Design review of an antibody Fv against a Methylocystis DsrE family protein

The target is a DsrE family protein from Methylocystis: MDRRGVFRGTLAAAAGWFGVARAVGEERAPMKVVYHLSDFDKADFVLHNMRVHYEHATGPTTLALVVHGPAVRAFHRDGSGVTQERFAGLSKRGVTPYICAVALRGHNMEEKDLTPGFQVVEAGTVRLAELQRDGYLYIRP

The starting Fv, numbered sequentially along each chain: VH: EVQLVESGGGLIQPGGSLRLSCAASGLTVGLYDMSWVRQAPGKGLEWVSVINILGKTQYADSVKGRFTISRDNSKNTLYLQMNSLRAEDTAVYYCARLLDIPASWGQGTLVTVSS VL: DIQMTQSPSSLSASVGDRVTITCQASQDVFMFLNWYQQKPGKAPKLLIYDASSLQTGVPSRFSGSGSGTDFTFTISSLQPEDIATYYCQQYKTDVYTFGQGTRLEIK

A model of the two together, with the target as the first chain:
Amino acid sequence: MDRRGVFRGTLAAAAGWFGVARAVGEERAPMKVVYHLSDFDKADFVLHNMRVHYEHATGPTTLALVVHGPAVRAFHRDGSGVTQERFAGLSKRGVTPYICAVALRGHNMEEKDLTPGFQVVEAGTVRLAELQRDGYLYIRP
Amino acid sequence: EVQLVESGGGLIQPGGSLRLSCAASGLTVGLYDMSWVRQAPGKGLEWVSVINILGKTQYADSVKGRFTISRDNSKNTLYLQMNSLRAEDTAVYYCARLLDIPASWGQGTLVTVSS
Amino acid sequence: DIQMTQSPSSLSASVGDRVTITCQASQDVFMFLNWYQQKPGKAPKLLIYDASSLQTGVPSRFSGSGSGTDFTFTISSLQPEDIATYYCQQYKTDVYTFGQGTRLEIK
């Protein structure tokens, strides 16, 4: 081993480590996707679509959810248990869920009225734009 | 493997009370919507009640005010308290998970309400 | 509450026949629909979930289709062991509801 800078064992281990975590390189970076939910009646459909997305993903995948408009009512803690279980299941898989504060106020809701797990943001549309700037692909089912 | 085992059924007079239990293994009852479903002899399936992951409950109109669903997470057990029993409550009672797969059903426990 | 109307309430068919059972929801349930088979004295067995997805271990002669309010369950070639009562059930909401059932007999 040349002490001055050739450390093949370290590079091989690092390359092997990166090879095992092949999904991590810039060419293999996670696919990032934001799902936009604004329609109350589509809440369970969108949550189901996100579950299916994870089940069929062929590589590392990061999903985010932005809820705004009338759809905020779907996540009231006194609302549908079906929606609550679907949402909890996605949160356990690492979905980052955002909900619009402006929309909550427009529907007479506060953060305490929500099923647990949301990050409240001032404006859902602004968060959507920020995520897309950060390389998230946009899907609205 | 998910297993749901119901118990507590039997013969009771009208106006009486029974408590059904559903012991679960292979799933944690507090993490899922859990339901009771009943089937009168020769009849179809009738959903009775659900408890959701936040502890909120819903009931079929035919049992509201008389039946109470609950769970004990430390025992991983679902319950149905049945009060003011009527002849029309005679049925096999199933503990079930009815939301997404896998759907899980117990074997059922018979409740007979008659004089 | 979402009403589930199942048709027919009974039917009789010969071995090898194609059998079709329908289920109509009073409101849009998207694809959130299960089909069950129940034999006398037994708990219901899930055959089809999400309207069209075949449960593991269920023979491929069973299938489901539809979305929204109109759903169809099909047995492509009826077998003697398919004698049972069949139920649809929606899970769009946490007030779950079943169709009234279809009793299937062999001629």

The site on the target has two parts: a helical face carrying Asp41, Asp44, Phe45, His48 and Arg51, and a loop and helix running from Asp78 to Ala88, with Thr115 and Pro116 alongside. All structures and outcomes here are computed predictions, and binding has not been measured. Each mutant is built on and compared with the reference, the best design so far.

Heavy-chain Leu54Tyr is predicted to be severely damaging. In the starting design, this CDR-H2 leucine lies against target Arg77, Gln84 and Pro116. The mutant cannot be placed reliably on the target, so no contacts explain the result.

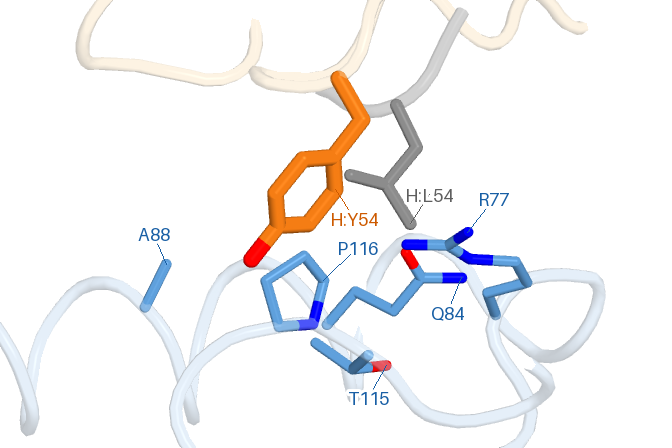
Heavy-chain Leu54Tyr, with the old side chain gray, the new one orange, and target residues including Arg77, Gln84 and Pro116 blue. These views use one predicted model apiece and draw its polar contacts as dashes; the text follows the consensus of the predictions, so the two can differ.

Light-chain Lys92Leu, in CDR-L3, is predicted to be advantageous and becomes the reference. The lysine only grazes target Asp41, Asp44, Ser80 and Val82, and the leucine is similarly loose against Asp44, Val82 and Arg86. Neighbouring light-chain Tyr91 gains a backbone hydrogen bond to target Arg86, so the benefit may come from how the loop settles.

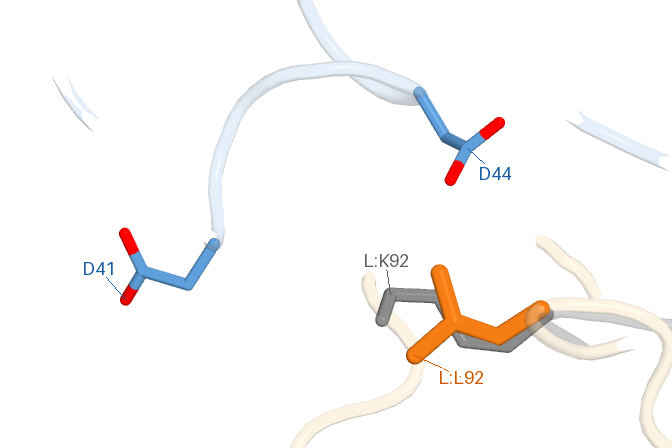
Light-chain Lys92Leu beside target Asp41 and Asp44.

Heavy-chain Leu31Asp with light-chain Met31Pro and Tyr91Asn is predicted to be advantageous, and all three are carried forward. Light-chain Asn91 keeps the backbone bond to target Arg86 and adds a further hydrogen bond to it. The CDR-L1 proline retains the methionine's contact with target Phe45 but not His48, which light-chain Asp50 now meets. Heavy-chain position 31 stays peripheral. The added bond may help, but no mutation is tested separately.

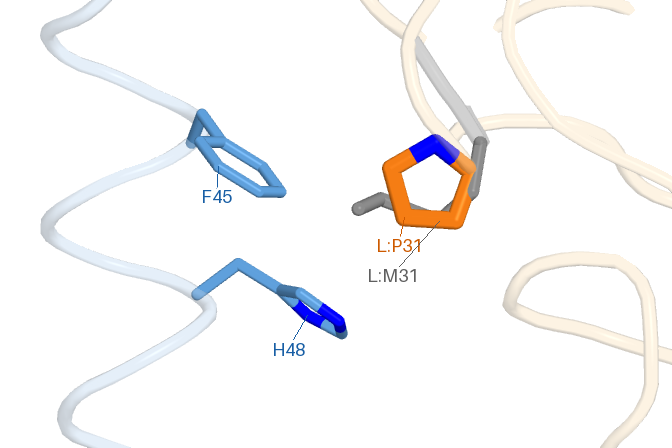
Light-chain Met31Pro beside target Phe45 and His48.

Combining heavy-chain Leu54Ile and Asp100Gln with light-chain Asn91Gln is predicted to be severely damaging. The isoleucine holds target Gln84 but loses Arg77 and Pro116. Heavy-chain position 100 trades a salt bridge with target Arg51 for a hydrogen bond to Glu85, and light-chain Gln91 keeps only the backbone bond to target Arg86. The salt bridge from heavy-chain Arg97 to target Glu85 also breaks, leaving several possible causes.

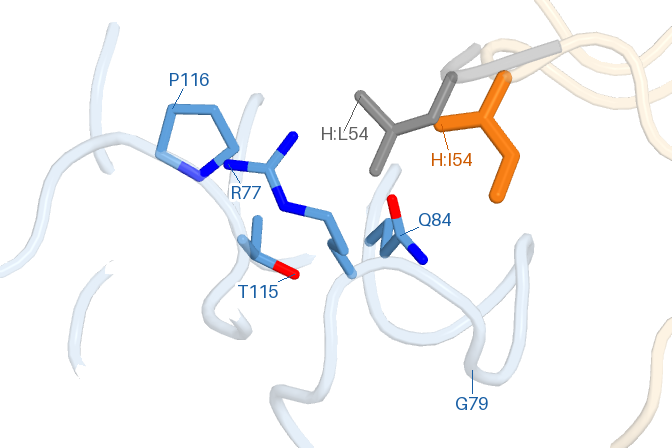
Heavy-chain Leu54Ile among target Arg77, Gln84 and Pro116.

For light-chain Tyr96Asn, the predicted effect is damaging. The CDR-L3 tyrosine rests on target Val82, which the small, polar asparagine hardly reaches. New hydrogen bonds from light-chain Asp94 to target Ser80 and the Val82 backbone apparently cannot replace that hydrophobic cover.

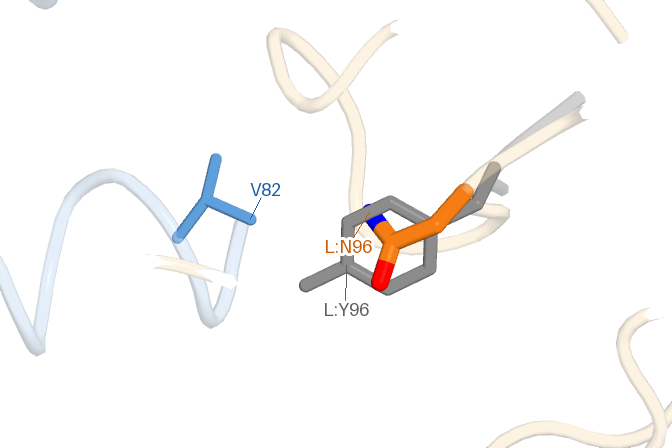
Light-chain Tyr96Asn next to target Val82.

Heavy-chain Asp33Gln with light-chain Asp50Gln and Thr93Val is predicted to be tolerated, with no clear change, and the reference stands. Heavy-chain Gln33 keeps a backbone bond to target Glu85 while removing a like charge beside it, but light-chain position 50 loses its salt bridge with target Arg51. These effects may cancel. Light-chain position 93 only brushes target Val82 either way.

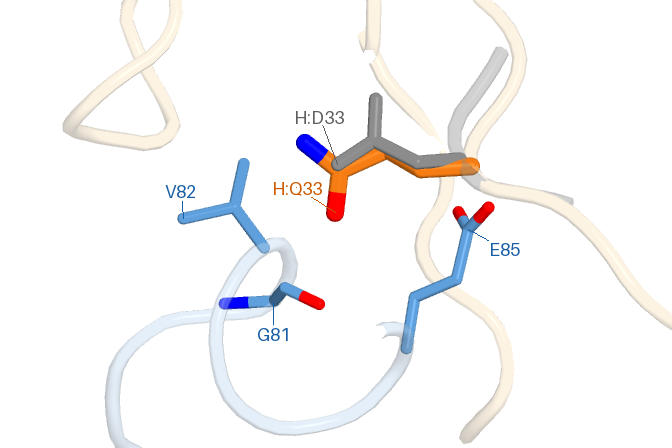
Heavy-chain Asp33Gln with target Gly81, Val82 and Glu85.

Heavy-chain Leu54Tyr, made on the present reference, is predicted to be advantageous and is kept. The ring lies against target Gln84 and Pro116, giving up Arg77, while heavy-chain Lys56 gains a hydrogen bond to the backbone of target Gly79. Aromatic rings often pair well with proline. Yet the same mutation severely damages the starting design, so its value appears to depend on the mutations adopted since.

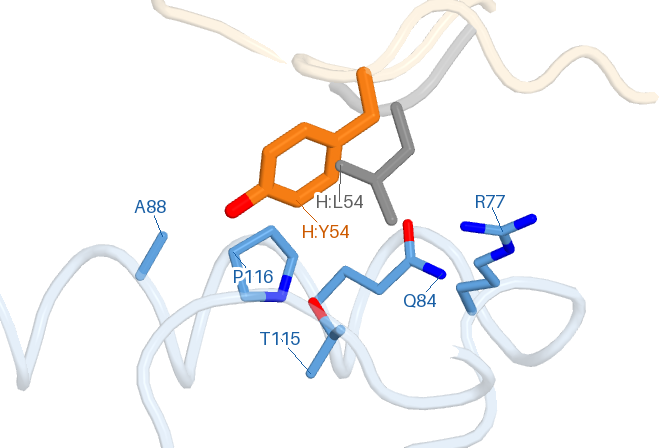
Heavy-chain Leu54Tyr among target Arg77, Gln84 and Pro116.

Heavy-chain Tyr54Arg and Asp100Glu with light-chain Phe30Tyr are predicted to be highly damaging. The new arginine loses target Pro116 and brings positive charge near target Arg77. Heavy-chain position 100 remains an acid close to target Glu85. The light-chain tyrosine keeps target Phe45 and bonds to the Asp41 backbone, but heavy-chain Asn52 and Lys56 lose their hydrogen bonds. A disturbed CDR-H2 may contribute.

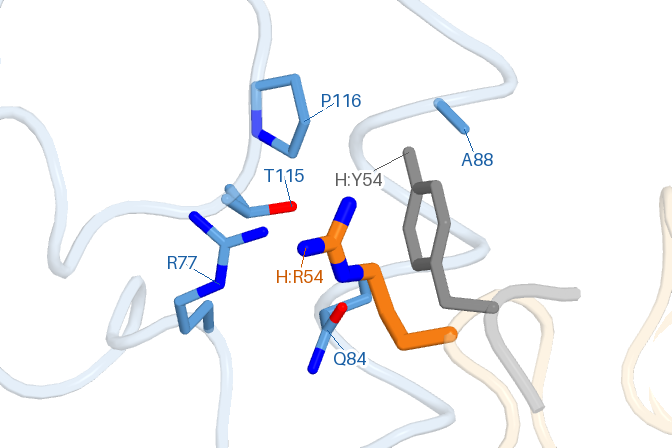
Heavy-chain Tyr54Arg with target Arg77, Gln84 and Pro116.

Together, heavy-chain Asp33Asn, Ile53Val and Leu99Pro are predicted to be severely damaging. The asparagine adds a hydrogen bond to the backbone of target Gly81, but the valine and the CDR-H3 proline both lose their predecessors' packing against target Glu85. Shorter reach or proline's backbone constraint could be responsible.

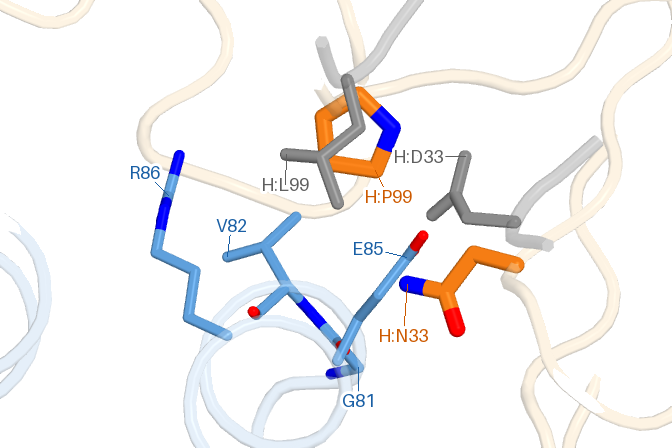
Heavy-chain Asp33Asn and Leu99Pro with target Gly81, Val82, Glu85 and Arg86.

Alone, heavy-chain Tyr54Arg is predicted to be damaging. The arginine still touches target Gln84 and Pro116 and even hydrogen bonds to Gln84, but it sits near target Arg77, and heavy-chain Asn52 and Lys56 again lose their bonds. Charge repulsion is a plausible cause in both arginine mutants.

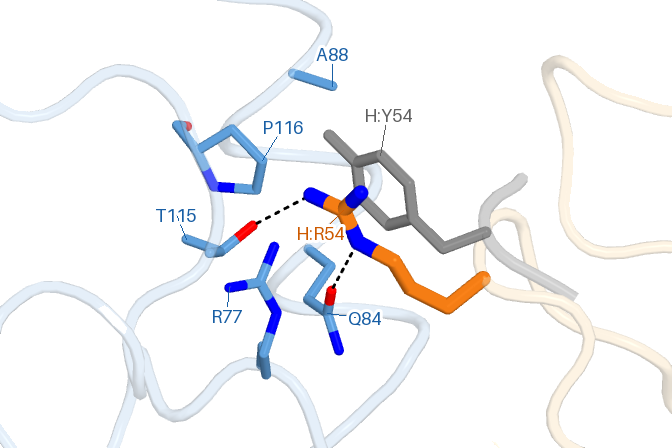
Heavy-chain Tyr54Arg beside target Arg77, Gln84 and Pro116.

Heavy-chain Asp33Asn and Ile53Leu with light-chain Phe30Tyr are predicted to be tolerated, about level with the reference, and are not adopted. The asparagine bonds to the backbone of target Gly81, the leucine covers target Gln84 and Glu85, and heavy-chain Asp31 gains a salt bridge with target Lys92. Perhaps offsetting this, the light-chain tyrosine only skims target Phe45 and heavy-chain Lys56 loses its bond.

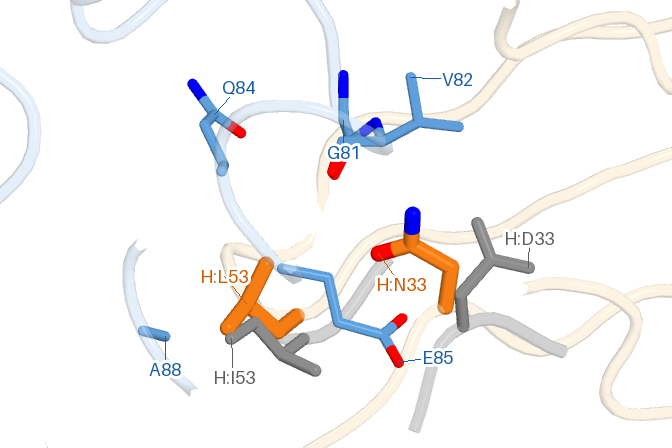
Heavy-chain Asp33Asn and Ile53Leu with target Gly81, Gln84 and Glu85.

The mutant carrying heavy-chain Asn52Asp and Leu99Ile with light-chain Asp94Arg is predicted to be severely damaging. In the reference, the asparagine bonds to target Gln84, the leucine covers target Val82 and Glu85, and the aspartate bonds to the backbone of target Gly81. No dependable arrangement emerges for the mutant, so the cause is unresolved.

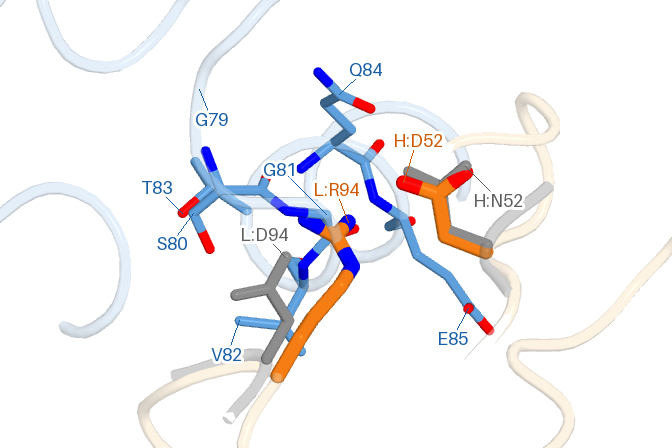
Light-chain Asp94Arg and heavy-chain Asn52Asp, laid onto the reference pose, with target Gly79 through Glu85.

Light-chain Phe30Ile, in CDR-L1, is predicted to be damaging. The phenylalanine sits against target Phe45, which the branched isoleucine scarcely reaches. Heavy-chain Ile53 and Arg97 also lose hold of target Glu85, suggesting a shift across the interface.

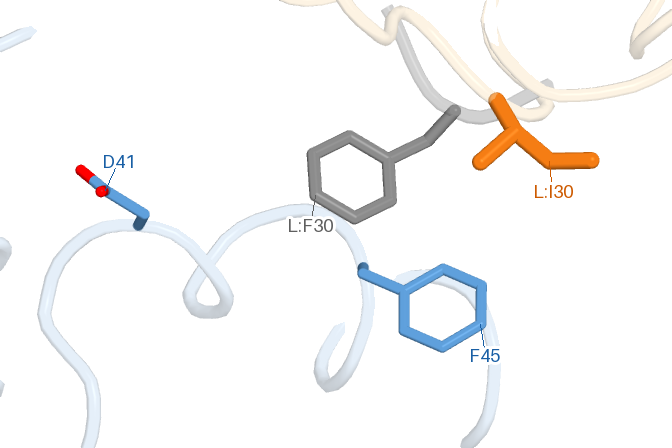
Light-chain Phe30Ile beside target Asp41 and Phe45.

Light-chain Phe30Leu is also predicted to be damaging. Contact with target Phe45 fades and the heavy-chain Arg97 salt bridge breaks again, despite new contacts at target Gly81. Hydrophobicity alone seems insufficient here, and the size or shape of a ring may matter.

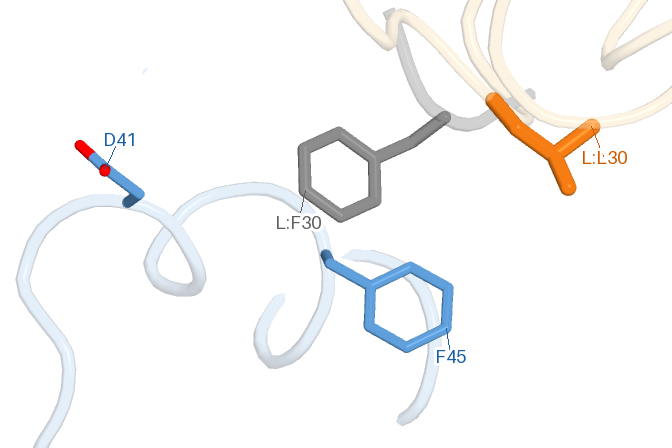
Light-chain Phe30Leu beside target Asp41 and Phe45.

For heavy-chain Leu99Phe, the predicted effect is severely damaging. The ring keeps target Val82 and Glu85 and adds Arg86, but heavy-chain Arg97 loses its salt bridge to target Glu85. The extra bulk may push that charge pair apart.

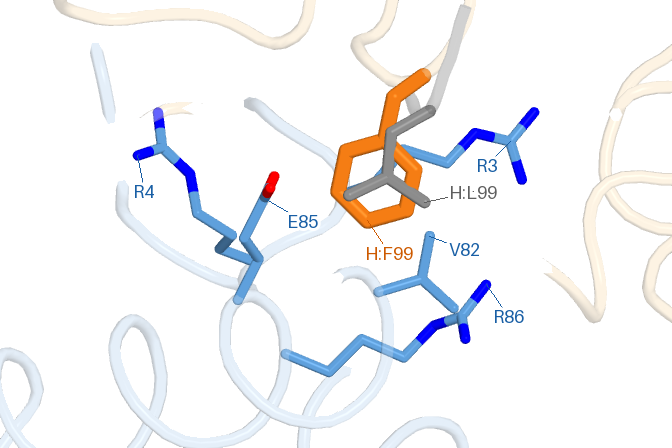
Heavy-chain Leu99Phe among target Val82, Glu85 and Arg86.

The best design carries heavy-chain Leu31Asp and Leu54Tyr with light-chain Met31Pro, Tyr91Asn and Lys92Leu. It is predicted to be far better than the start, with moderate confidence in the modelled interface.

Its sequence is: VH: EVQLVESGGGLIQPGGSLRLSCAASGLTVGDYDMSWVRQAPGKGLEWVSVINIYGKTQYADSVKGRFTISRDNSKNTLYLQMNSLRAEDTAVYYCARLLDIPASWGQGTLVTVSS VL: DIQMTQSPSSLSASVGDRVTITCQASQDVFPFLNWYQQKPGKAPKLLIYDASSLQTGVPSRFSGSGSGTDFTFTISSLQPEDIATYYCQQNLTDVYTFGQGTRLEIK

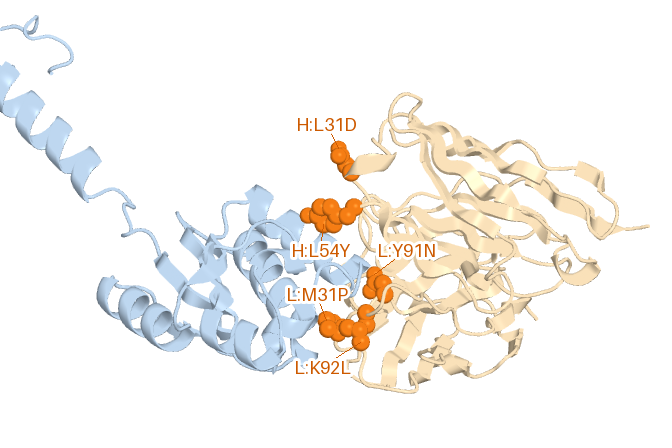
The final complex, with the target pale blue, the binder pale orange and the side chains that differ from the start as orange spheres.

On the heavy chain, the predictions favor Arg97 paired with target Glu85, with Ile53 and Leu99 packed around that glutamate. Every mutant seen to lose this salt bridge fares worse. Heavy-chain Asn52 and Lys56 supply hydrogen bonds to target Gln84 and Gly79, and heavy-chain Tyr54 suits target Gln84 and Pro116, though only in the later background.

On the light chain, they favor aromatic Phe30 and Phe32 at target Phe45, and Tyr96 over target Val82. Polar light-chain Asp50, Asn91 and Asp94 meet target Arg51, Arg86 and Gly81 respectively, although none is tested alone, and leucine is preferred to lysine at light-chain 92. The predictions argue against arginine at heavy-chain 54, a bulky ring at heavy-chain 99, aliphatic residues at light-chain 30 and a small polar residue at light-chain 96.